Variants of a minibinder against an anti-anti-sigma regulatory factor

The target was an anti-anti-sigma regulatory factor, or antagonist of anti-sigma factor, from Gammaproteobacteria.

Target sequence: MSVETKSSTDGSVTISIRGQFDFGVVNQFRKAYEAHPQARSFCVDMRQTVRIDSSALGMLLNMRLYLGGNRAKIRIINCSNEIRKIFEIAKFEKSFIIESDADVL

Starting binder, 63 residues: NEKEIKERMRELLEKGKGTQAFPYFKAYVDFYKEIIDDDSPEEKKKALAIADKTIKAFERMRQ

Here is the predicted structure of the unmutated complex.
Amino acid sequence: MSVETKSSTDGSVTISIRGQFDFGVVNQFRKAYEAHPQARSFCVDMRQTVRIDSSALGMLLNMRLYLGGNRAKIRIINCSNEIRKIFEIAKFEKSFIIESDADVL
Amino acid sequence: NEKEIKERMRELLEKGKGTQAFPYFKAYVDFYKEIIDDDSPEEKKKALAIADKTIKAFERMRQ
Repeated sequence: MSVETKSSTDGSVTISIRGQFDFGVVNQFRKAYEAHPQARSFCVDMRQTVRIDSSALGMLLNMRLYLGGNRAKIRIINCSNEIRKIFEIAKFEKSFIIESDADVL
Repeated sequence: NEKEIKERMRELLEKGKGTQAFPYFKAYVDFYKEIIDDDSPEEKKKALAIADKTIKAFERMRQ
């Protein structure tokens, strides 16, 4: 499991999650967005994310609250079909912009 | 069922105050309230299933 962060000159920050996205990375994930208070937007890249659990849902929602709730601009990208279906059932499209690289929908 | 899930959420919020997991559980509880208020009966059933799994995950983390 790992969490990597990359800043862009356009003011966006990409947080890449490798392996399992669960409470085991809670501190790494929290530090990743807290370290960039000047970011205009965030992108959570799940291309190398193998699995999430329900604690990951809480971690993403807490990130959104920290960044200003409805004012936060958070994209979740490169979700596998399995992970995207979890987000769909949880109605995460109401609060996040969800993009999938393998989804025919 | 919905009544049981709501009671477990209330109990966990009270017992979880000050723990590392509390902000994350509270974020999900607040999100759940928004979903359940807007939903049809079928959508409420799906939301309750997610809530039940989330509560069980947080209970395991407390142990």

The site on the target was mostly helical. A stretch from Ser54 to Leu65 presented Leu57, Gly58, Met59, Leu61 and Asn62. Phe23, Val26 and Asn27 formed one flank, and Ile86, Ile89, Ala90, Lys91 and Phe92 the other. The binder met this largely nonpolar surface with Ala21, Tyr24, Ala27, Phe31 and Ile35 from its second helix, Glu43, Ile50, Thr54 and Met61 from its third, and Gln20 from a loop.

All structures and binding outcomes here were computed rather than measured. Each round compared a variant with the template, meaning the best design up to that point.

Round 1 put Lys53→Phe into the binder's third helix, and the predicted interaction kept about the strength of the template. Both side chains only grazed target Ser54, so the aromatic ring apparently found little to pack against. Lysine stayed.

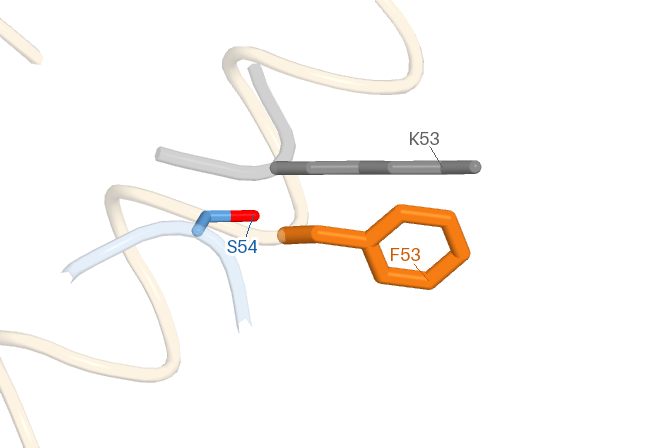
Lys53→Phe beside target Ser54, with the old side chain in gray, the new one in orange and the target in blue. Only one of the repeated predictions is pictured each time, with dashes for its possible hydrogen bonds; only those that persist from model to model count as bonds in the text.

In round 2, the Tyr24→Ile variant's predicted grip was looser than before. From the second helix, the tyrosine had reached target Phe23, Val26, Gly58, Met59 and Asn62. Glycine leaves room for a flat ring to lie close against a helix, and a shorter, branched isoleucine probably could not cover that patch. The variant could not be placed reliably on the target, so its contacts were unknown.

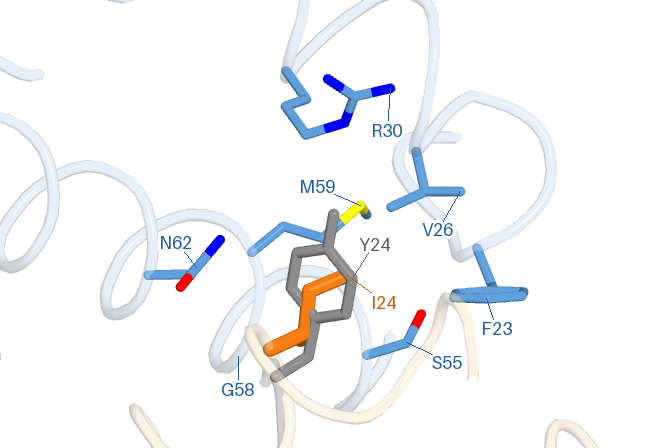
Tyr24→Ile among target residues including Phe23, Val26, Gly58, Met59 and Asn62.

When Tyr24→Asn/Glu43→Leu/Met61→Arg was modeled in round 3, the complex was destabilized. Besides the tyrosine ring, these swaps removed the glutamate that formed a salt bridge with target Lys91 and the methionine that lay against target Phe23 and Ser55. No dependable binding orientation emerged, and any of the three could have been responsible.

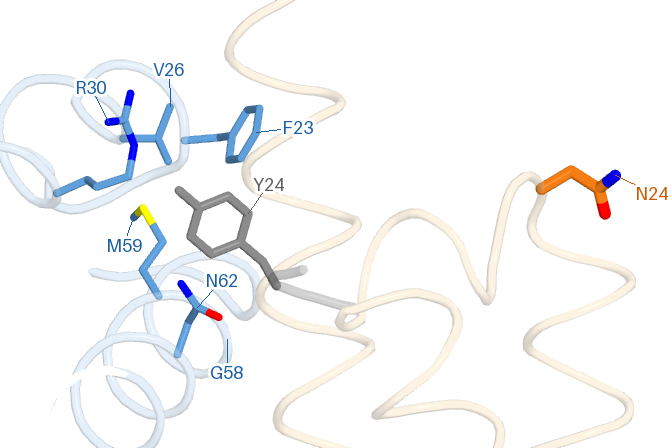
Tyr24→Asn, overlaid on the template's pose, with target Phe23, Val26, Arg30, Gly58, Met59 and Asn62.

Round 4 changed the second helix by Ala21→Phe/Tyr24→Trp/Ala27→Trp, and predicted binding was impaired. On either side of the tyrosine, binder Ala21 had rested on target Phe23, and binder Ala27 on target Leu61 and Asn62. An alanine already in contact often has little spare room, so crowding was plausible, but the model was too uncertain to show it or to single out a swap.

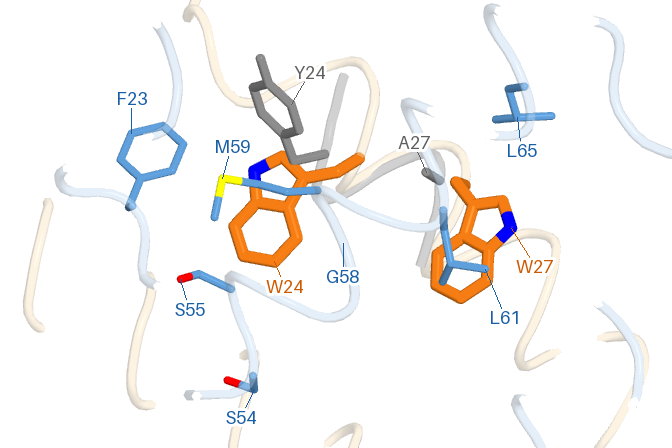
Tyr24→Trp and Ala27→Trp, overlaid on the template's pose, near target Phe23, Gly58, Met59, Leu61 and Leu65.

For Pro23→Ser in round 5, the computed change in binding was a decrease. This proline, early in the binder's second helix, had only brushed target Asn62, and the serine variant had no trustworthy placement. The contacts did not explain the loss, though proline's restricted backbone may have helped to shape the helix next to binder Tyr24.

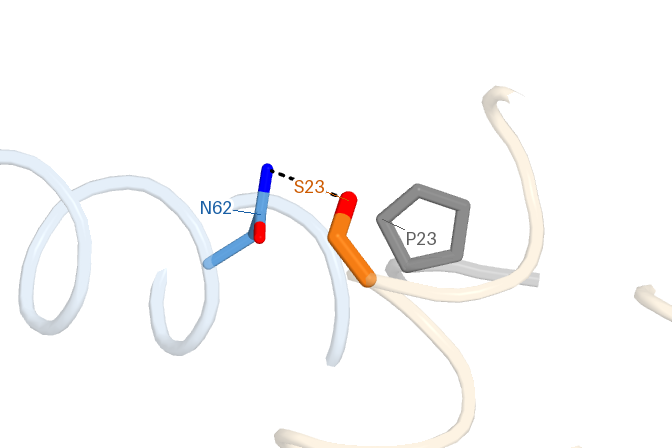
Pro23→Ser beside target Asn62.

Round 6 combined Tyr24→Leu/Tyr28→Ile/Thr54→His, and the binder's predicted hold was looser. In the template, Tyr28 of the second helix had lightly touched target Leu61, and Thr54 had sat against target Ser54. The variant's position was unresolved. Losing the ring at position 24 was again a reasonable suspect, but its effect could not be separated from the others.

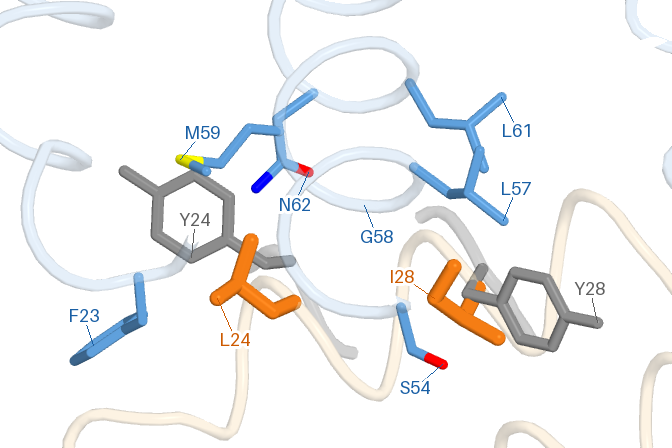
Tyr24→Leu and Tyr28→Ile with target residues including Phe23, Leu57, Gly58, Leu61 and Asn62.

In round 7, the predicted interaction of the Pro23→Val variant lost strength against the template. Again only a glancing contact with target Asn62 was at stake, and again no convincing complex resulted. Since both a polar and a nonpolar replacement fared worse, proline's backbone geometry seemed likelier to matter than its hydrophobicity.

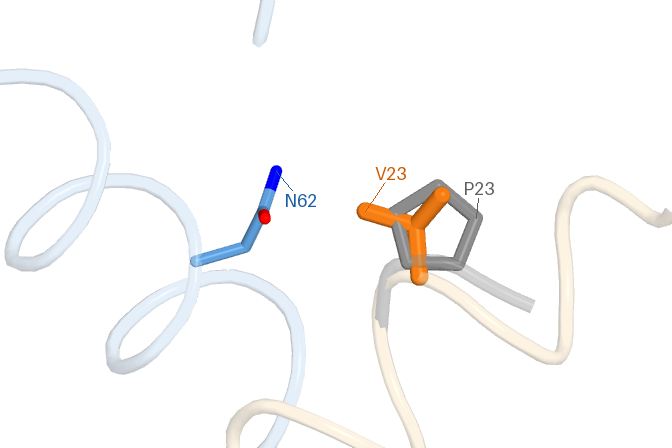
Pro23→Val beside target Asn62.

With Ala57→Gln in round 8, the modeled grip was about as tight as before. The alanine, in the binder's third helix, had scarcely reached target Ser54, whereas glutamine made a hydrogen bond to target Asp53. That bond may only have repaid the cost of ordering a flexible side chain and displacing its water. The starting design remained the template.

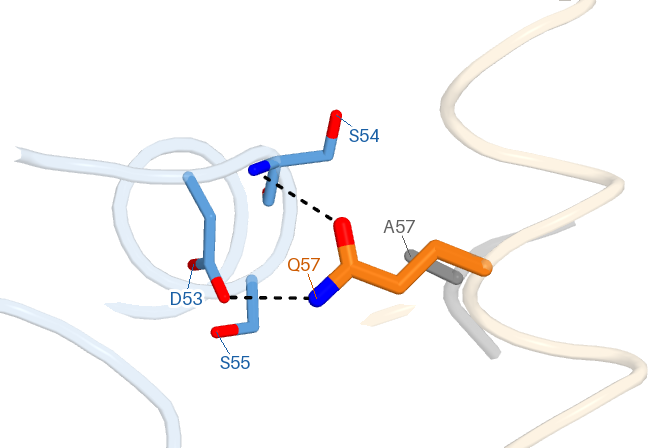
Ala57→Gln with target Asp53, Ser54 and Ser55.

When Ala57→Thr was modeled in round 9, the complex was greatly stabilized. In place of alanine's faint contact with target Ser54, threonine settled against target Ser55. A compact, branched side chain may have fitted these small residues better than either alanine or the long glutamine, although the new contact was modest for so large a gain. This variant became the template.

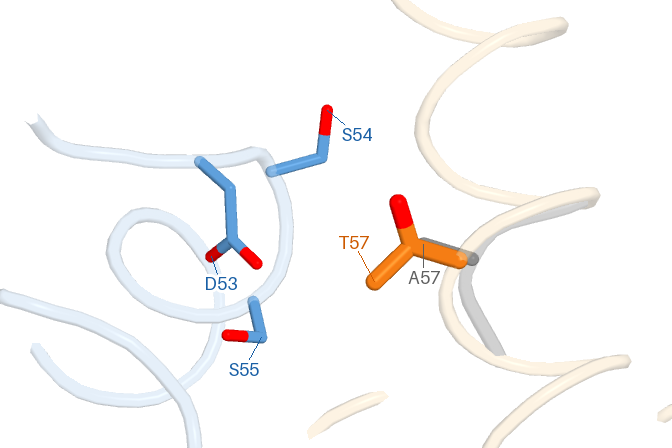
Ala57→Thr with target Asp53, Ser54 and Ser55.

Round 10 changed the third helix by Ile50→Leu, and a large enhancement of predicted binding followed. Isoleucine had met target Ile89, while leucine also reached target Leu57 and Ala90. The two are the same size, but leucine branches farther from the backbone, which probably let it span the nonpolar surface between two target helices. The swap was carried forward.

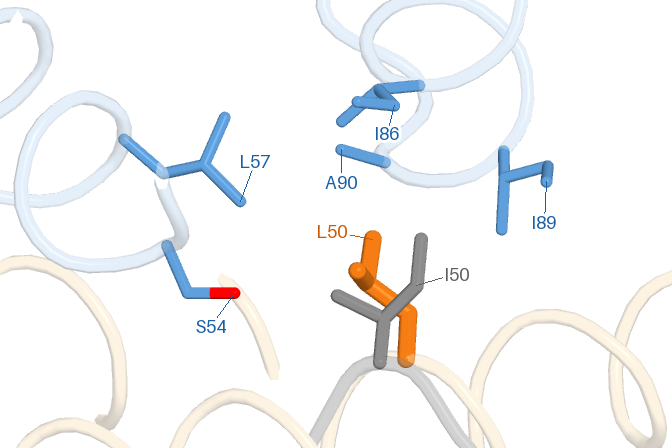
Ile50→Leu with target Ser54, Leu57, Ile86, Ile89 and Ala90.

For Tyr28→Phe in round 11, computed binding fell sharply. In the current template, Tyr28 lay against target Leu57 and Leu61, but phenylalanine kept only a marginal touch on Leu61. The hydroxyl may have helped to position the ring, although no hydrogen bond to the target was identified for it. Tyrosine was retained.

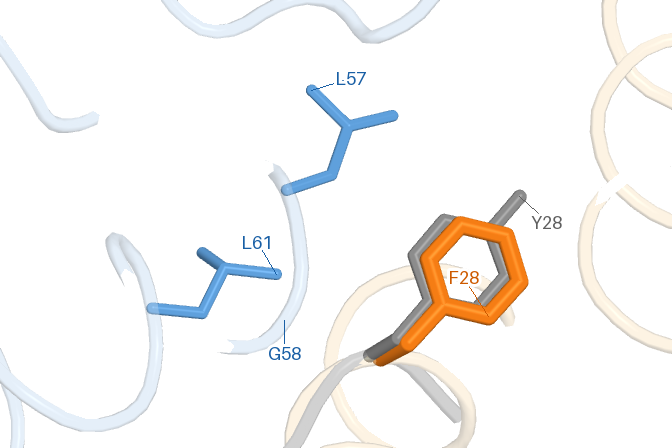
Tyr28→Phe with target Leu57, Gly58 and Leu61.

Round 12 brought Tyr24→Leu/Phe31→Tyr/Phe58→Tyr, and the predicted hold was much looser. Binder Leu24 kept most of the tyrosine's partners but lost target Asn62. At position 31, phenylalanine had contacted target Leu61, Lys91 and Phe92; tyrosine stayed on Leu61 and Phe92 and hydrogen-bonded to the backbone of Ala90 and Lys91. Binder position 58, in the third helix, met target Ser55 either way. Reduced coverage at position 24 would fit the earlier rounds, but no swap was isolated, and none was kept.

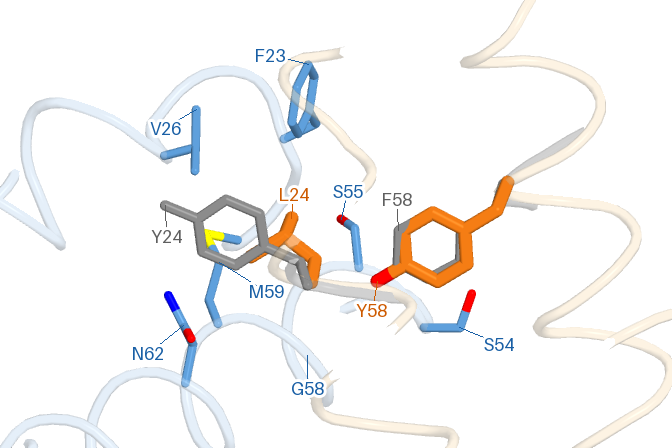
Tyr24→Leu and Phe58→Tyr with target residues including Phe23, Val26, Ser55, Met59 and Asn62.

In round 13, the predicted interaction of the Tyr32→Phe variant gained strength over the template. Neither residue at this second-helix position made a consistent contact with the target, so the interface offered no explanation. An effect on the binder's own packing was possible. Phe32 joined the template.

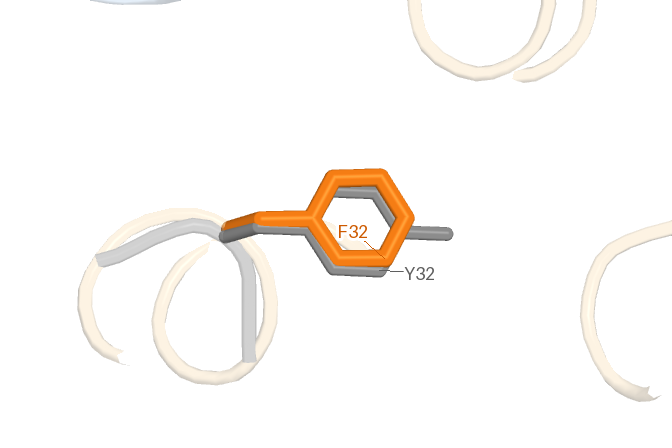
Tyr32→Phe, with no target residue near enough to be drawn.

In round 14, the Phe31→His/Asp39→Leu/Arg62→Leu variant's predicted grip was tighter than before. Histidine preserved the ring contacts with target Leu61 and Phe92, gave up the one with Lys91, and added a hydrogen bond to the backbone of Ala90. In a binder loop, Leu39 replaced aspartate's salt bridge to target Lys91 with packing against that lysine. Binder position 62, in the third helix, had no lasting target contact before or after. A polar ring seemed well suited to a nonpolar patch edged by accessible backbone, but the gain belonged to the set, and all three swaps went forward.

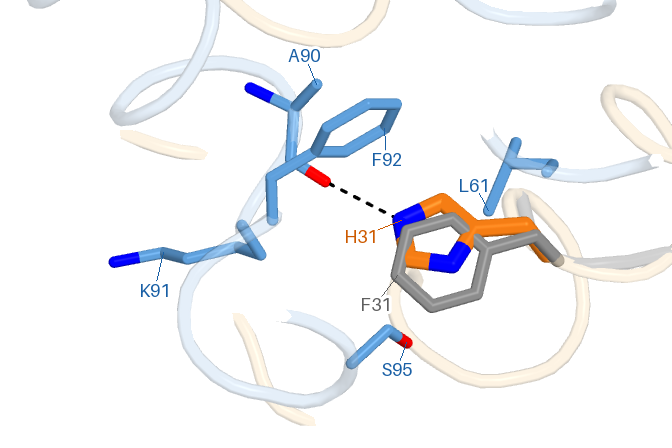
Phe31→His with target Leu61, Ala90, Lys91, Phe92 and Ser95.

When Gln20→Thr was modeled in round 15, the stability of the complex was essentially unaffected. Threonine kept this binder loop against target Phe23 but lacked glutamine's hydrogen bond to target Asn27, suggesting that the bond contributed little. The template kept glutamine.

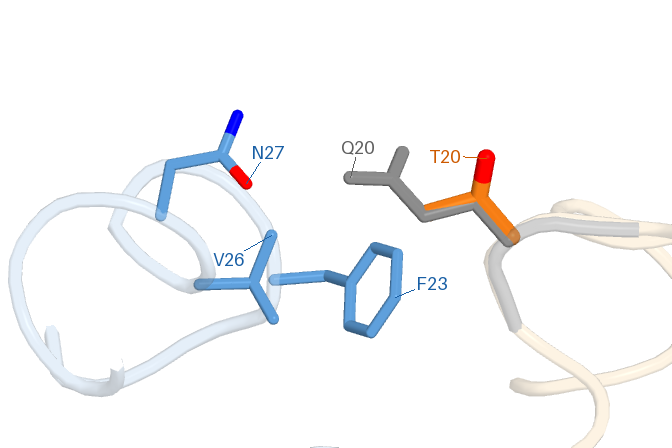
Gln20→Thr with target Phe23, Val26 and Asn27.

Round 16 changed the third helix by Ala47→Trp, and predicted binding was severely impaired. Alanine had only skimmed target Ile89, whereas tryptophan pressed on both Ile89 and Ala90. Elsewhere, however, binder Tyr28 lost its packing against target Leu61. The bulky indole may have acted as a wedge, gaining local contact at the expense of the central fit. The swap was dropped.

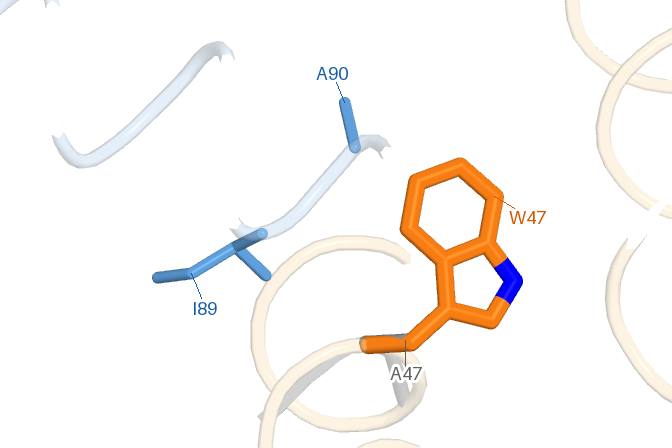
Ala47→Trp beside target Ile89 and Ala90.

For His31→Lys in round 17, the computed change in binding was a large decrease. Lysine maintained neither the packing against target Leu61 and Phe92 nor the bond to the Ala90 backbone. The binder also shifted, so that its Ala27 came off target Asn62 and its Met61 off target Ser55. A flexible, charged chain apparently could not seat the binder as a ring did, and histidine stayed.

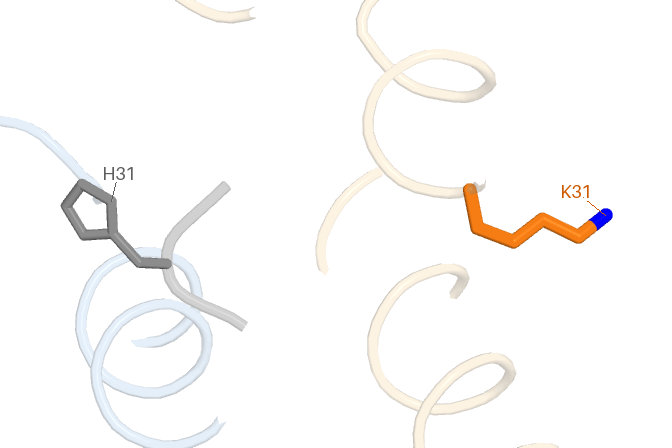
His31→Lys, with the previous binder overlaid on the new pose and no target residue near enough to be drawn.

Round 18 tried Lys53→Arg, and the predicted hold was neither appreciably tighter nor looser. Arginine, like lysine and phenylalanine before it, hardly touched target Ser54, as would be expected of a position on the rim. The template was unchanged.

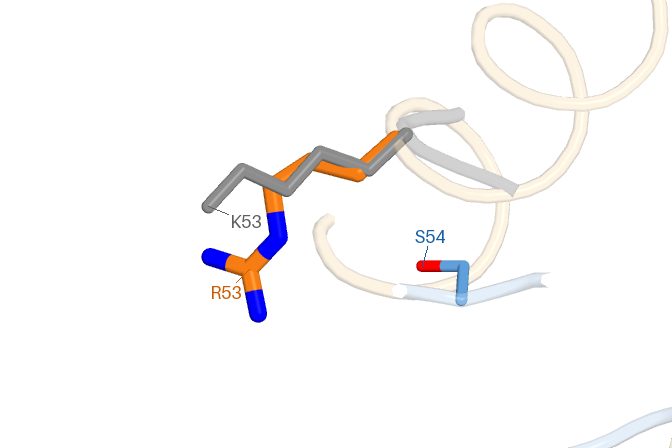
Lys53→Arg beside target Ser54.

In round 19, the predicted interaction of the Ile35→Met variant roughly matched the template's strength. From the second helix, methionine kept isoleucine's contact with target Lys91 and extended to Ala90. Its greater flexibility may have offset the extra reach, and the swap was not adopted.

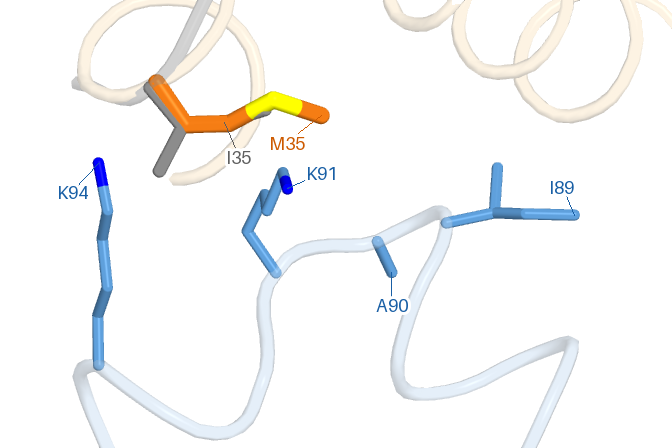
Ile35→Met with target Ile89, Ala90, Lys91 and Lys94.

The best design overall was the round 14 variant, which differed from the start by Phe31→His/Tyr32→Phe/Asp39→Leu/Ile50→Leu/Ala57→Thr/Arg62→Leu. It ranked far above the start in predicted binding, and its interface was modeled with confidence.

Final binder: NEKEIKERMRELLEKGKGTQAFPYFKAYVDHFKEIIDDLSPEEKKKALALADKTIKTFERMLQ

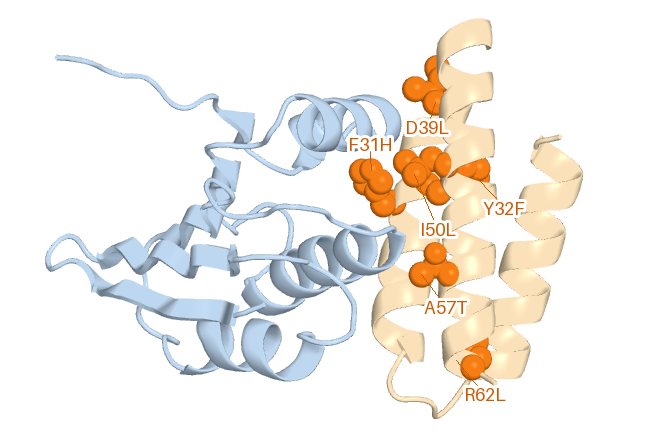
The whole final complex, with the target in pale blue, the binder in pale orange and the side chains that differ from the start as orange spheres.

Against this target, the predictions favored three rings along the binder's second helix. Tyr24 covered the target patch from Phe23 across Gly58 to Asn62, and Tyr28, preferred with its hydroxyl, lay on target Leu57 and Leu61. His31 combined packing on target Leu61 and Phe92 with a bond to the Ala90 backbone. In the third helix they favored leucine at position 50, which ended up against target Leu57, Ile86, Ile89 and Ala90, and threonine at 57, although its contact with target Ser55 was not among the final design's main ones. They also favored Pro23 and Phe32 in the binder, possibly for its own structure, while Leu39 and Leu62 were supported only together with His31.

The predictions disfavored lysine at binder position 31, tryptophan at 47 and every variant that replaced Tyr24, including the one that also enlarged Ala21 and Ala27. The swaps tried at positions 20, 35 and 53 made little difference. An extra hydrogen bond or contact was not enough in itself: the largest predicted gains came from modest changes of side-chain shape that left the central rings in place.